Q: The target is a DUF2577 domain-containing protein from Caproiciproducens: MEDNPYVKIVQLVRNQADRQIPTLFRLGTVISPNPLKIDVSSTVQDEGALFKNAALGELESGDSVLLVTLDGDQHFIILCKVVGV

The starting antibody Fv is: VH: DVQLQESGPSLVKPSQTLSLTCSVTGDKITRNAWSWIRKFPGNRLEYMGFVFQSGYATYNPSLKSRISITRDTSKNQYYLDLNSVTTEDTATYYCANNKMYYWGQGTLVTVSA VL: DIVLTQSPATLSVTPGNSVSLSCRASQSISKYLHWYQQKSHESPRLLIKYTSKLMSGIPSRFSGSGSGTDFTLSINSVETEDFGMYFCQQSYNQLRTFGGGTKLEIK

Predicted structure:
């Protein structure tokens, strides 16, 4: 039975991802919506470091958000609000 | 459904610490931020502060030197400590989630000698 | 602090009539204004979030409008169950604040 090269590629990608903490994705907590401040990994980021999804709805203190990091955590894009289910 | 219940003493002497517990069911306290609010005689509401999902807390500046909000994730409870109380701290104290969709029933705390 | 001023302090109304309650903010708060009802011996109940979004289970006779600094809660055809305290609350910045309340009472 021949090995499926797609399976090998998928396994390789998963192994690389498992060895790295997801370096691009962060969870953040909204400290203040106005002025915008997000706690990302125990560091409060302000408007100088933040971009947001243009379709992002209203944010409030205590909201959880998913972010993508840029430039080694110099800038962040707020993608969406997240909630527990 | 999410339910919140306040507990603690109903009478506290001036200069002591008022300590209250909020027990949460139907949600994990680590999934949300959780608030304390009080209502004074005369129907004035004051937002006291809340504890974030991380365990960090933020407070109303008028209270920041006297207030502490903490939690115990193993008991699914969070706490209010208000130091150096005076009769002006007599109020009904409520716990609520951070957006105040869900409220406890409230507990009257009287500060009196 | 963002101060919310509610008026009137007391509003007397005969059931069946319509009323409007005012909330004015000390600075623009966009649409970050929410309305609560509190009846005697009950906890506050959220009626409307973000100025005009009616919460599930709240009768359609309640509506909200406004933006910026001026906000209104309207109750069409007040019913006896509607009497009680009404509070506005803002979540525009880190510190949430409440208005002083309007008591809705039977005339």
């Amino acid at each position: 039975m021949e090995d499926n090269p797609y399976v090998k590629i998928v396994q390789l990608v998963r192994n690389q991802a498992d060895r790295q903490i997801p370096t691009l994705f962060r969870l953040g907590t909204v400290i203040s919506p106005n002025p915008l401040k997000i706690d990302v990994s125990s560091t409060v980021q302000d408007e100088g470091a933040l971009f947001k999804n243009a379709a992002l709805g209203e944010l409030e203190s205590g909201d959880s958000v998913l972010l993508v990091t840029l430039d080694g955590d110099q800038h962040f894009i707020i993608l969406c609000k997240v909630v527990g289910v | 459904d999410v339910q919140l219940q306040e507990s603690g003493p109903s009478l506290v002497k001036p200069s002591q610490t008022l300590s209250l517990t909020c027990s949460v069911t139907g949600d994990k306290i680590t999934r949300n931020a959780w608030s304390w609010i009080r209502k004074f005689p005369g129907n004035r509401l004051e937002y006291m502060g809340f504890v974030f999902q991380s365990g960090y807390a933020t407070y109303n500046p008028s209270l920041k030197s006297r207030i502490s909000i903490t939690r115990d994730t193993s008991k699914n409870q969070y706490y209010l400590d208000l130091n150096s109380v005076t009769t002006e701290d007599t109020a009904t104290y409520y716990c609520a989630n951070n957006k105040m969709y869900y409220w406890g029933q409230g507990t009257l705390v009287t500060v009196s000698a | 602090d963002i101060v919310l001023t509610q008026s009137p302090a007391t509003l007397s109304v005969t059931p069946g009539n319509s009323v409007s309650l005012s909330c004015r903010a000390s600075q623009s708060i966009s649409k970050y204004l929410h309305w609560y009802q509190q009846k005697s011996h009950e906890s506050p109940r959220l009626l409307i979030k973000y100025t005009s979004k009616l919460m599930s289970g709240i009768p359609s006779r309640f509506s909200g409008s406004g933006s910026g600094t001026d906000f209104t809660l309207s109750i069409n055809s007040v019913e006896t169950e509607d009497f009680g305290m009404y509070f506005c609350q803002q979540s525009y910045n880190q510190l949430r604040t409440f208005g002083g309340g309007t008591k809705l009472e039977i005339k």

A: All structures and binding changes here are computational predictions, not measurements.

Q: Numbering runs sequentially along each chain, with H: and L: marking the antibody's heavy and light chains and target residues unprefixed. The first candidate is H:T58I, at a CDR-H2 threonine with no steady target contact. Keep or toss, binding-wise?

A: Keep; predicted binding improves, and this becomes the current lead. The isoleucine has no steady contact either, though L:Q94 gains a hydrogen bond to the I31 backbone. The benefit may be indirect.

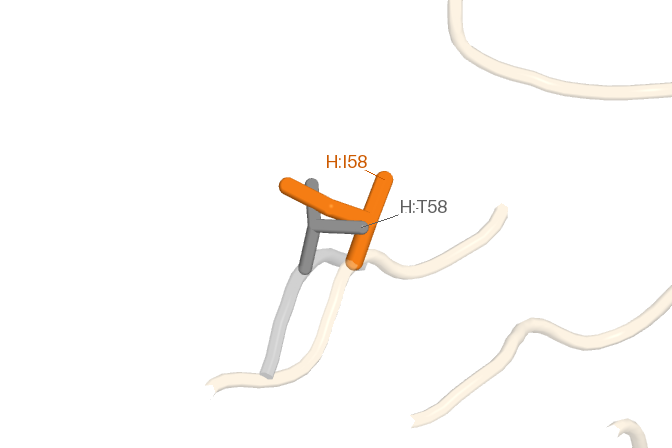
H:T58I is shown with the old side chain gray and the new one orange; target residues, otherwise blue, are too distant to appear. Only one of the repeated predictions is pictured each time, with dashes for its possible hydrogen bonds; the description keeps to bonds found in a majority of the models.

Q: In CDR-H3, H:N98 hydrogen-bonds to the S61 backbone. Does H:N98A leave predicted binding intact?

A: No, it is predicted to impair binding severely. Alanine only grazes S61, and the bond from L:Q94 to I31 is lost too. A methyl group cannot hydrogen-bond, so the missing amide is the likely cause.

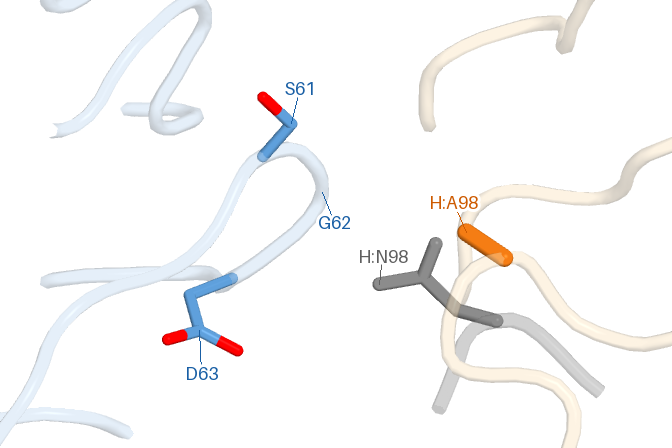
H:N98A is shown with target residues S61, G62 and D63.

Q: H:Q53, in CDR-H2, hydrogen-bonds to S64 and the G62 backbone. Would H:Q53P be expected to bind better or worse than the current lead?

A: Worse, by prediction. Proline makes only faint contact with T29 and S64, and L:Q94 loses its bond to I31. The ring has no polar group to replace glutamine's, and it may also constrain the loop.

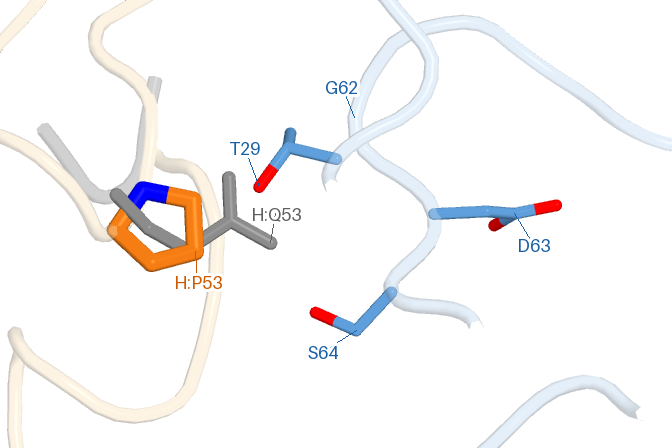
H:Q53P is shown with target residues T29, G62, D63 and S64.

Q: H:Y56, in the same loop, has no lasting contact with the target. Is the H:Y56L variant predicted to bind more weakly than the current lead, or more strongly?

A: More weakly, according to the prediction. Leucine makes no lasting contact either, while L:Q94 loses its bond to I31 and its packing against S32. The contacts at H:56 itself don't explain this.

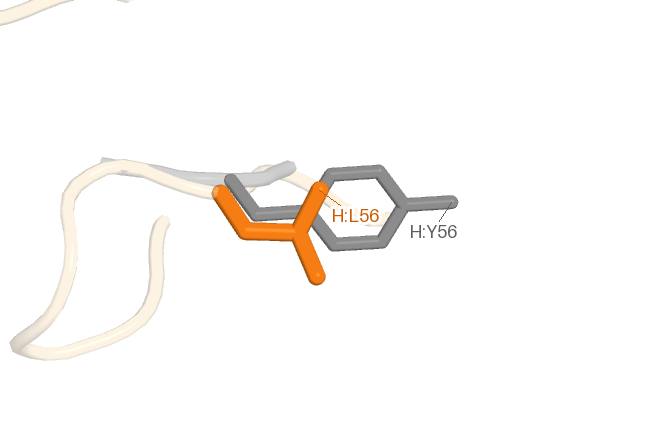
H:Y56L is shown with no target residue near enough to draw.

Q: In CDR-L3, L:Y92 rests against N34 and hydrogen-bonds to it through its own backbone. Would you expect L:Y92F to destabilise the complex?

A: No, predicted stability stays about the same, and the current lead is unchanged. Phenylalanine keeps both the packing and the backbone bond, suggesting that the tyrosine hydroxyl is dispensable.

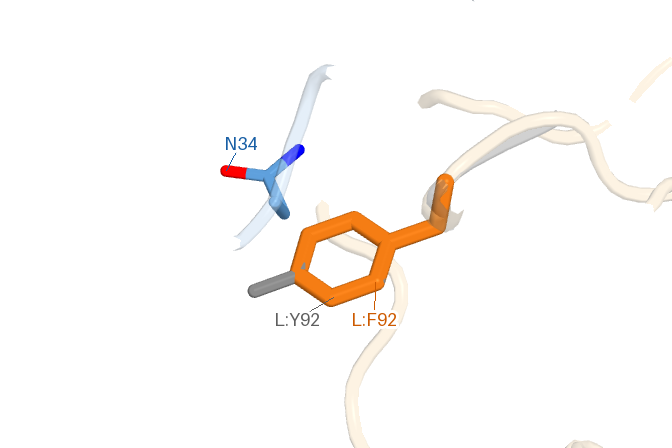
L:Y92F is shown with target residue N34.

Q: L:Y50 in CDR-L2 and L:S91 in CDR-L3 both touch and hydrogen-bond to E60. L:Y50 also lies against E58, and L:Y92 against N34. Is combining L:Y50D, L:S91G and L:Y92G expected to strengthen binding?

A: No, it is predicted to weaken it greatly. No reliable bound arrangement emerges, so the new contacts are unknown. Aspartate may be repelled by the glutamates, and the glycines may loosen the loop, but the swaps can't be judged separately.

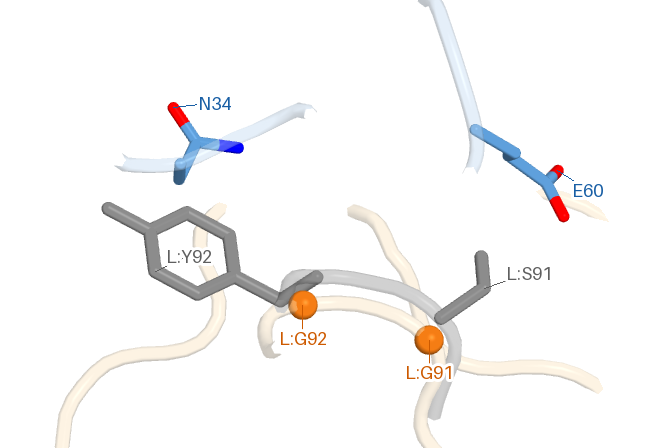
L:Y92G and L:S91G are laid onto the earlier design's pose, beside target residues N34 and E60.

Q: L:Q94, also in CDR-L3, hydrogen-bonds to the I31 backbone, leans on S32 and bonds to S61 through its own backbone. L:Q94D: keep or toss?

A: Toss; modelled binding worsens. Aspartate stays against S32 but loses the hydrogen bonds. It is shorter and has no side-chain donor, which probably makes it a poorer partner for the I31 backbone.

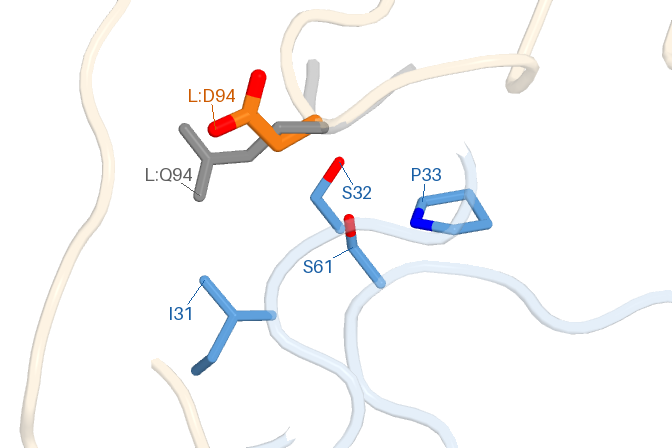
L:Q94D is shown with target residues I31, S32, P33 and S61.

Q: Back at H:N98, with its bond to the S61 backbone, does H:N98L leave modelled binding intact?

A: No, it impairs predicted binding. Leucine and H:F50 settle against G62, and H:I58 against I31. However, the S61 bond goes, as do those from H:Q53 to G62 and L:Q94 to I31. The added packing may explain why leucine costs less than alanine, but neither seems to replace the amide.

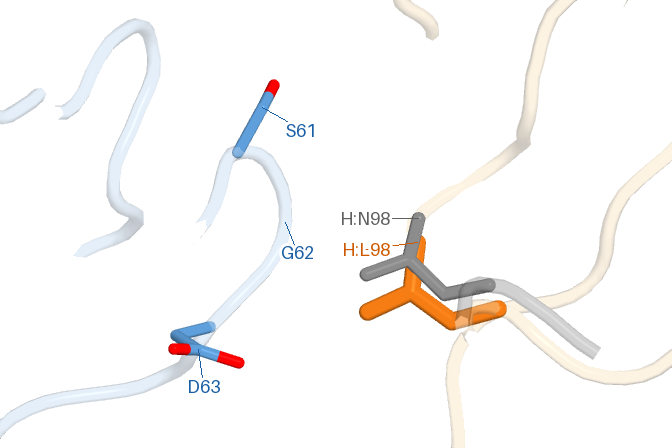
H:N98L is shown with target residues S61, G62 and D63.

Q: H:Y56 and the CDR-L1 residue L:K31 have no steady target contact, while L:N93 in CDR-L3 skims P33, N34 and S61. Would a candidate with H:Y56L, L:K31N and L:N93T be expected to bind better or worse than the current lead?

A: Better, by prediction, and all three swaps join H:T58I in the current lead. L:N31 hydrogen-bonds to E58, L:T93 skims the same residues as before, and H:L56 still lacks a steady contact. L:Y32 gains packing against E60, and L:Y92 a backbone-to-backbone bond with N34. Since H:Y56L alone fares worse, the light-chain swaps plausibly supply the gain, though neither is isolated.

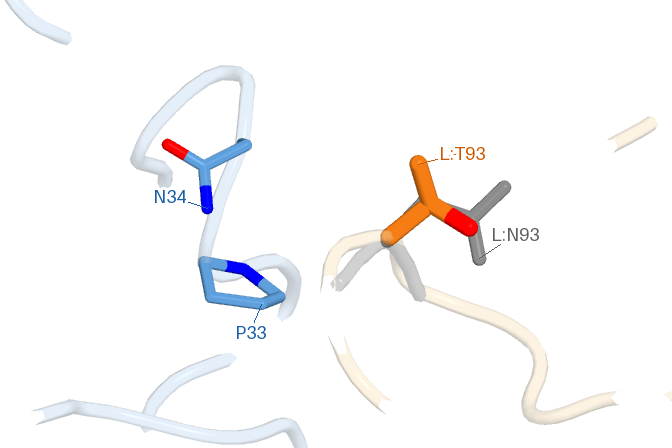
L:N93T is shown with target residues P33 and N34.

Q: In the current lead, H:R31 of CDR-H1 only brushes S64, G84 and V85. Would H:R31K make computed binding weaker or stronger?

A: Probably neither; the predictions are roughly equal, so arginine stays. Lysine hydrogen-bonds to the V85 backbone, but a bond at the possibly mobile end of the target chain may be worth little.

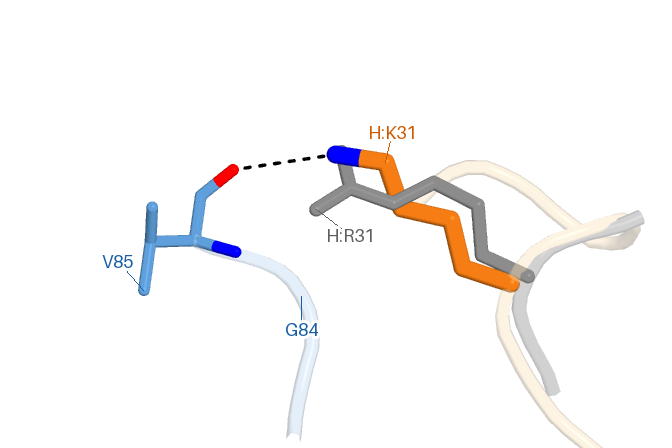
H:R31K is shown with target residues G84 and V85.

Q: L:Y50 touches E58 and joins L:S91 in bonding to E60, while L:Y92 holds N34. Would you expect L:Y50E, L:S91I and L:Y92F together to destabilise the complex?

A: Yes, the modelled complex is much less stable, and the antibody can't be placed on the target with confidence. L:Y92F alone is neutral in an earlier lead, so suspicion falls on the other swaps. Glutamate would bring negative charge toward E58 and E60, and isoleucine replaces a small hydroxyl-bearing side chain with nonpolar bulk.

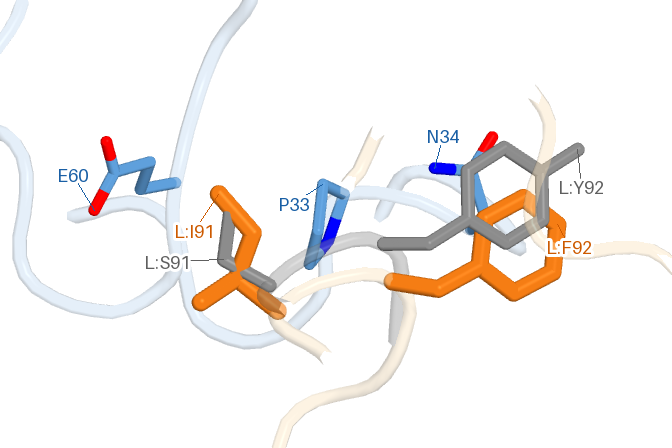
L:Y92F and L:S91I are shown with target residues P33, N34 and E60.

Q: H:A33 in CDR-H1 grazes G62. In CDR-L3, L:Y92 holds N34, and L:R96 forms a salt bridge with E60 and a hydrogen bond to the S61 backbone. Do H:A33S, L:Y92V and L:R96P leave modelled binding intact?

A: No, predicted binding falls sharply. Serine and valine preserve their positions' contacts, but proline has no steady hold on the target. H:Q53 loses its G62 bond and H:K99 its packing against E60. Although E60 gains a hydrogen bond from L:H34 and a salt bridge with L:K49, these apparently don't compensate. Losing arginine is the likeliest cause, though it isn't tested alone.

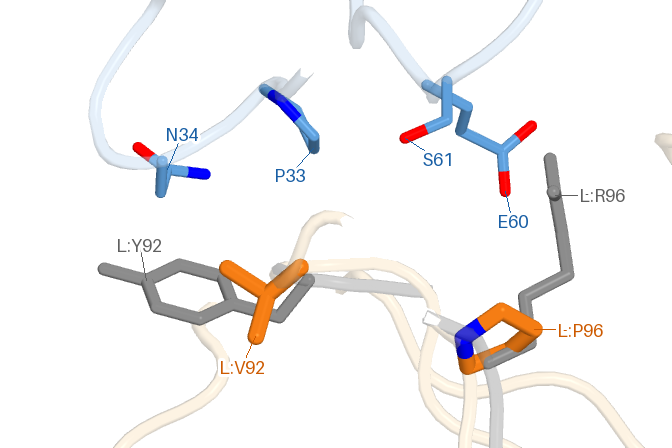
L:Y92V and L:R96P are shown with target residues P33, N34, E60 and S61.

Q: L:Q94 still bonds to the I31 backbone and contacts S32 and S61. Would L:Q94R be expected to bind better or worse than the current lead?

A: Worse, as modelled. Arginine lies against I31 and S32 and keeps the backbone bond to S61, but the I31 hydrogen bond disappears. Together with the aspartate result, this suggests that glutamine's length and neutral amide suit the site better than either charged group.

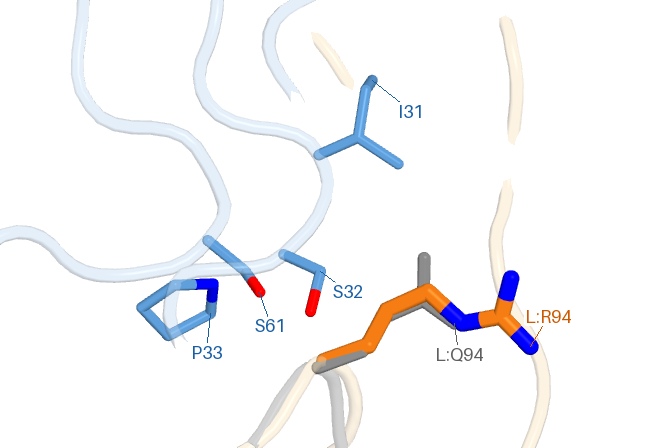
L:Q94R is shown with target residues I31, S32, P33 and S61.

Q: H:K99 in CDR-H3 rests against E60 and forms a salt bridge with D63, close to the like-charged K81. L:T93 skims P33, N34 and S61, and L:Q94 engages I31, S32 and S61. Would H:K99L, L:T93H and L:Q94L make predicted binding weaker or stronger?

A: Much weaker, as computed. H:L99 hardly reaches E60 and D63, L:L94 keeps only glancing contacts, and L:H93 remains peripheral. L:Y92 also loses its backbone-to-backbone bond with N34. The leucines' inability to replace the salt bridge and side-chain hydrogen bond probably matters, but each swap's share is unknown.

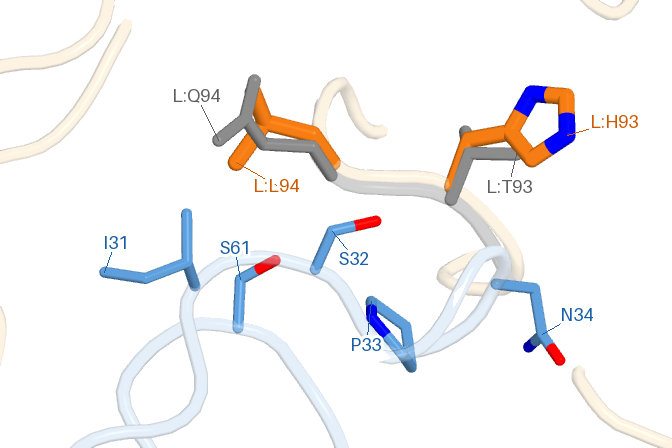
L:Q94L and L:T93H are shown with target residues I31, S32, P33, N34 and S61.

Q: H:F50 in CDR-H2 sits against S61. L:Y32 in CDR-L1 lies against E58 and E60 and bonds to the L59 backbone, while L:Y92 holds N34. Would you expect H:F50Q, L:Y32F and L:Y92M to destabilise the complex?

A: Yes, a large loss of stability is predicted. H:Q50 hydrogen-bonds to S61, but L:F32 loses the L59 bond, and L:M92 loses the packing and backbone-to-backbone bond with N34. Elsewhere, heavy-chain contacts appear at T29, I31 and D39, while H:K99 eases off E60, L:Y50 leaves E58, and L:Q94 loses its I31 bond. This suggests a shifted fit that can't be assigned to one swap.

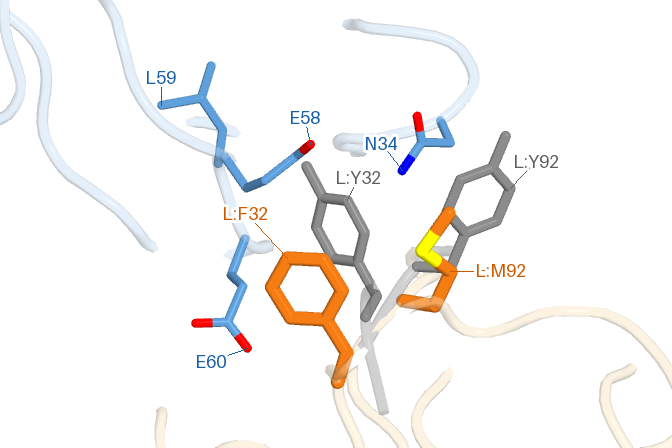
L:Y32F and L:Y92M are shown with target residues N34, E58, L59 and E60.

Q: With L:Y32 contacting E58 through E60, L:S91 bonded to E60 and L:Y92 against N34, is combining L:Y32F, L:S91N and L:Y92E expected to strengthen binding?

A: No, it is predicted to weaken it greatly, and the modelled placement is too uncertain to give contacts. The missing hydroxyl at L:32, crowding at L:91 and an acid replacing the ring at L:92 could each contribute.

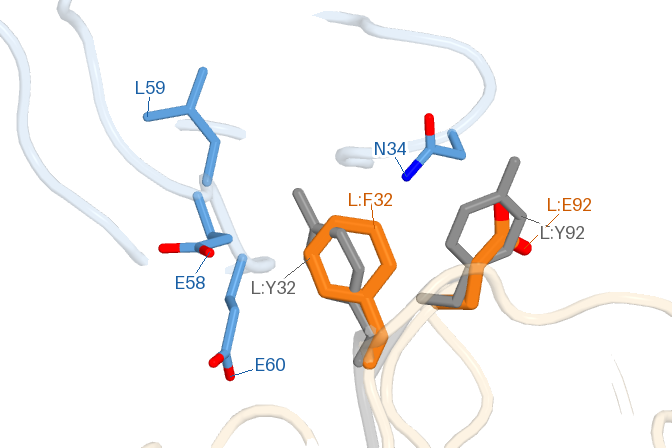
L:Y32F and L:Y92E are laid onto the earlier design's pose, beside target residues N34, E58, L59 and E60.

Q: Which design comes out best overall?

A: The one carrying H:Y56L, H:T58I, L:K31N and L:N93T. It is predicted to bind far better than the start, with a confidently modelled interface. Its sequence is: VH: DVQLQESGPSLVKPSQTLSLTCSVTGDKITRNAWSWIRKFPGNRLEYMGFVFQSGLAIYNPSLKSRISITRDTSKNQYYLDLNSVTTEDTATYYCANNKMYYWGQGTLVTVSA VL: DIVLTQSPATLSVTPGNSVSLSCRASQSISNYLHWYQQKSHESPRLLIKYTSKLMSGIPSRFSGSGSGTDFTLSINSVETEDFGMYFCQQSYTQLRTFGGGTKLEIK

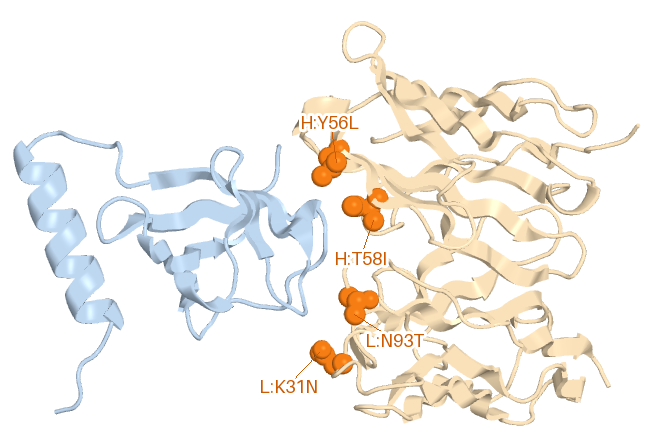
The whole final complex is shown with the target pale blue, the binder pale orange and side chains that differ from the start as orange spheres.

Q: What does this target want from a binder?

A: The predictions favor polar and aromatic partners for the stretch from E58 to S64. E60 is central, taking a positive charge from L:R96 and hydroxyls from L:Y50 and the small L:S91. E58 pairs with the amide of L:N31 and the charge of L:K53, and D63 with H:K99. L:Y32 lies against both glutamates while bonding to L59.

They also favor amides that reach the target's backbone: H:N98 to S61, H:Q53 to G62 and L:Q94 to I31. Aromatic rings supply packing, with H:F50 at S61, H:F52 at T29, I31 and G62, and tyrosine or phenylalanine at L:92 beside N34.

The predictions argue against trading those amides for nonpolar or charged residues. Less certainly, because the evidence comes from combined swaps, they argue against acids near E58 and E60, replacing L:S91 or removing the salt bridges. The predicted gains come from swaps at positions with little or no initial contact, leaving the central polar network in place.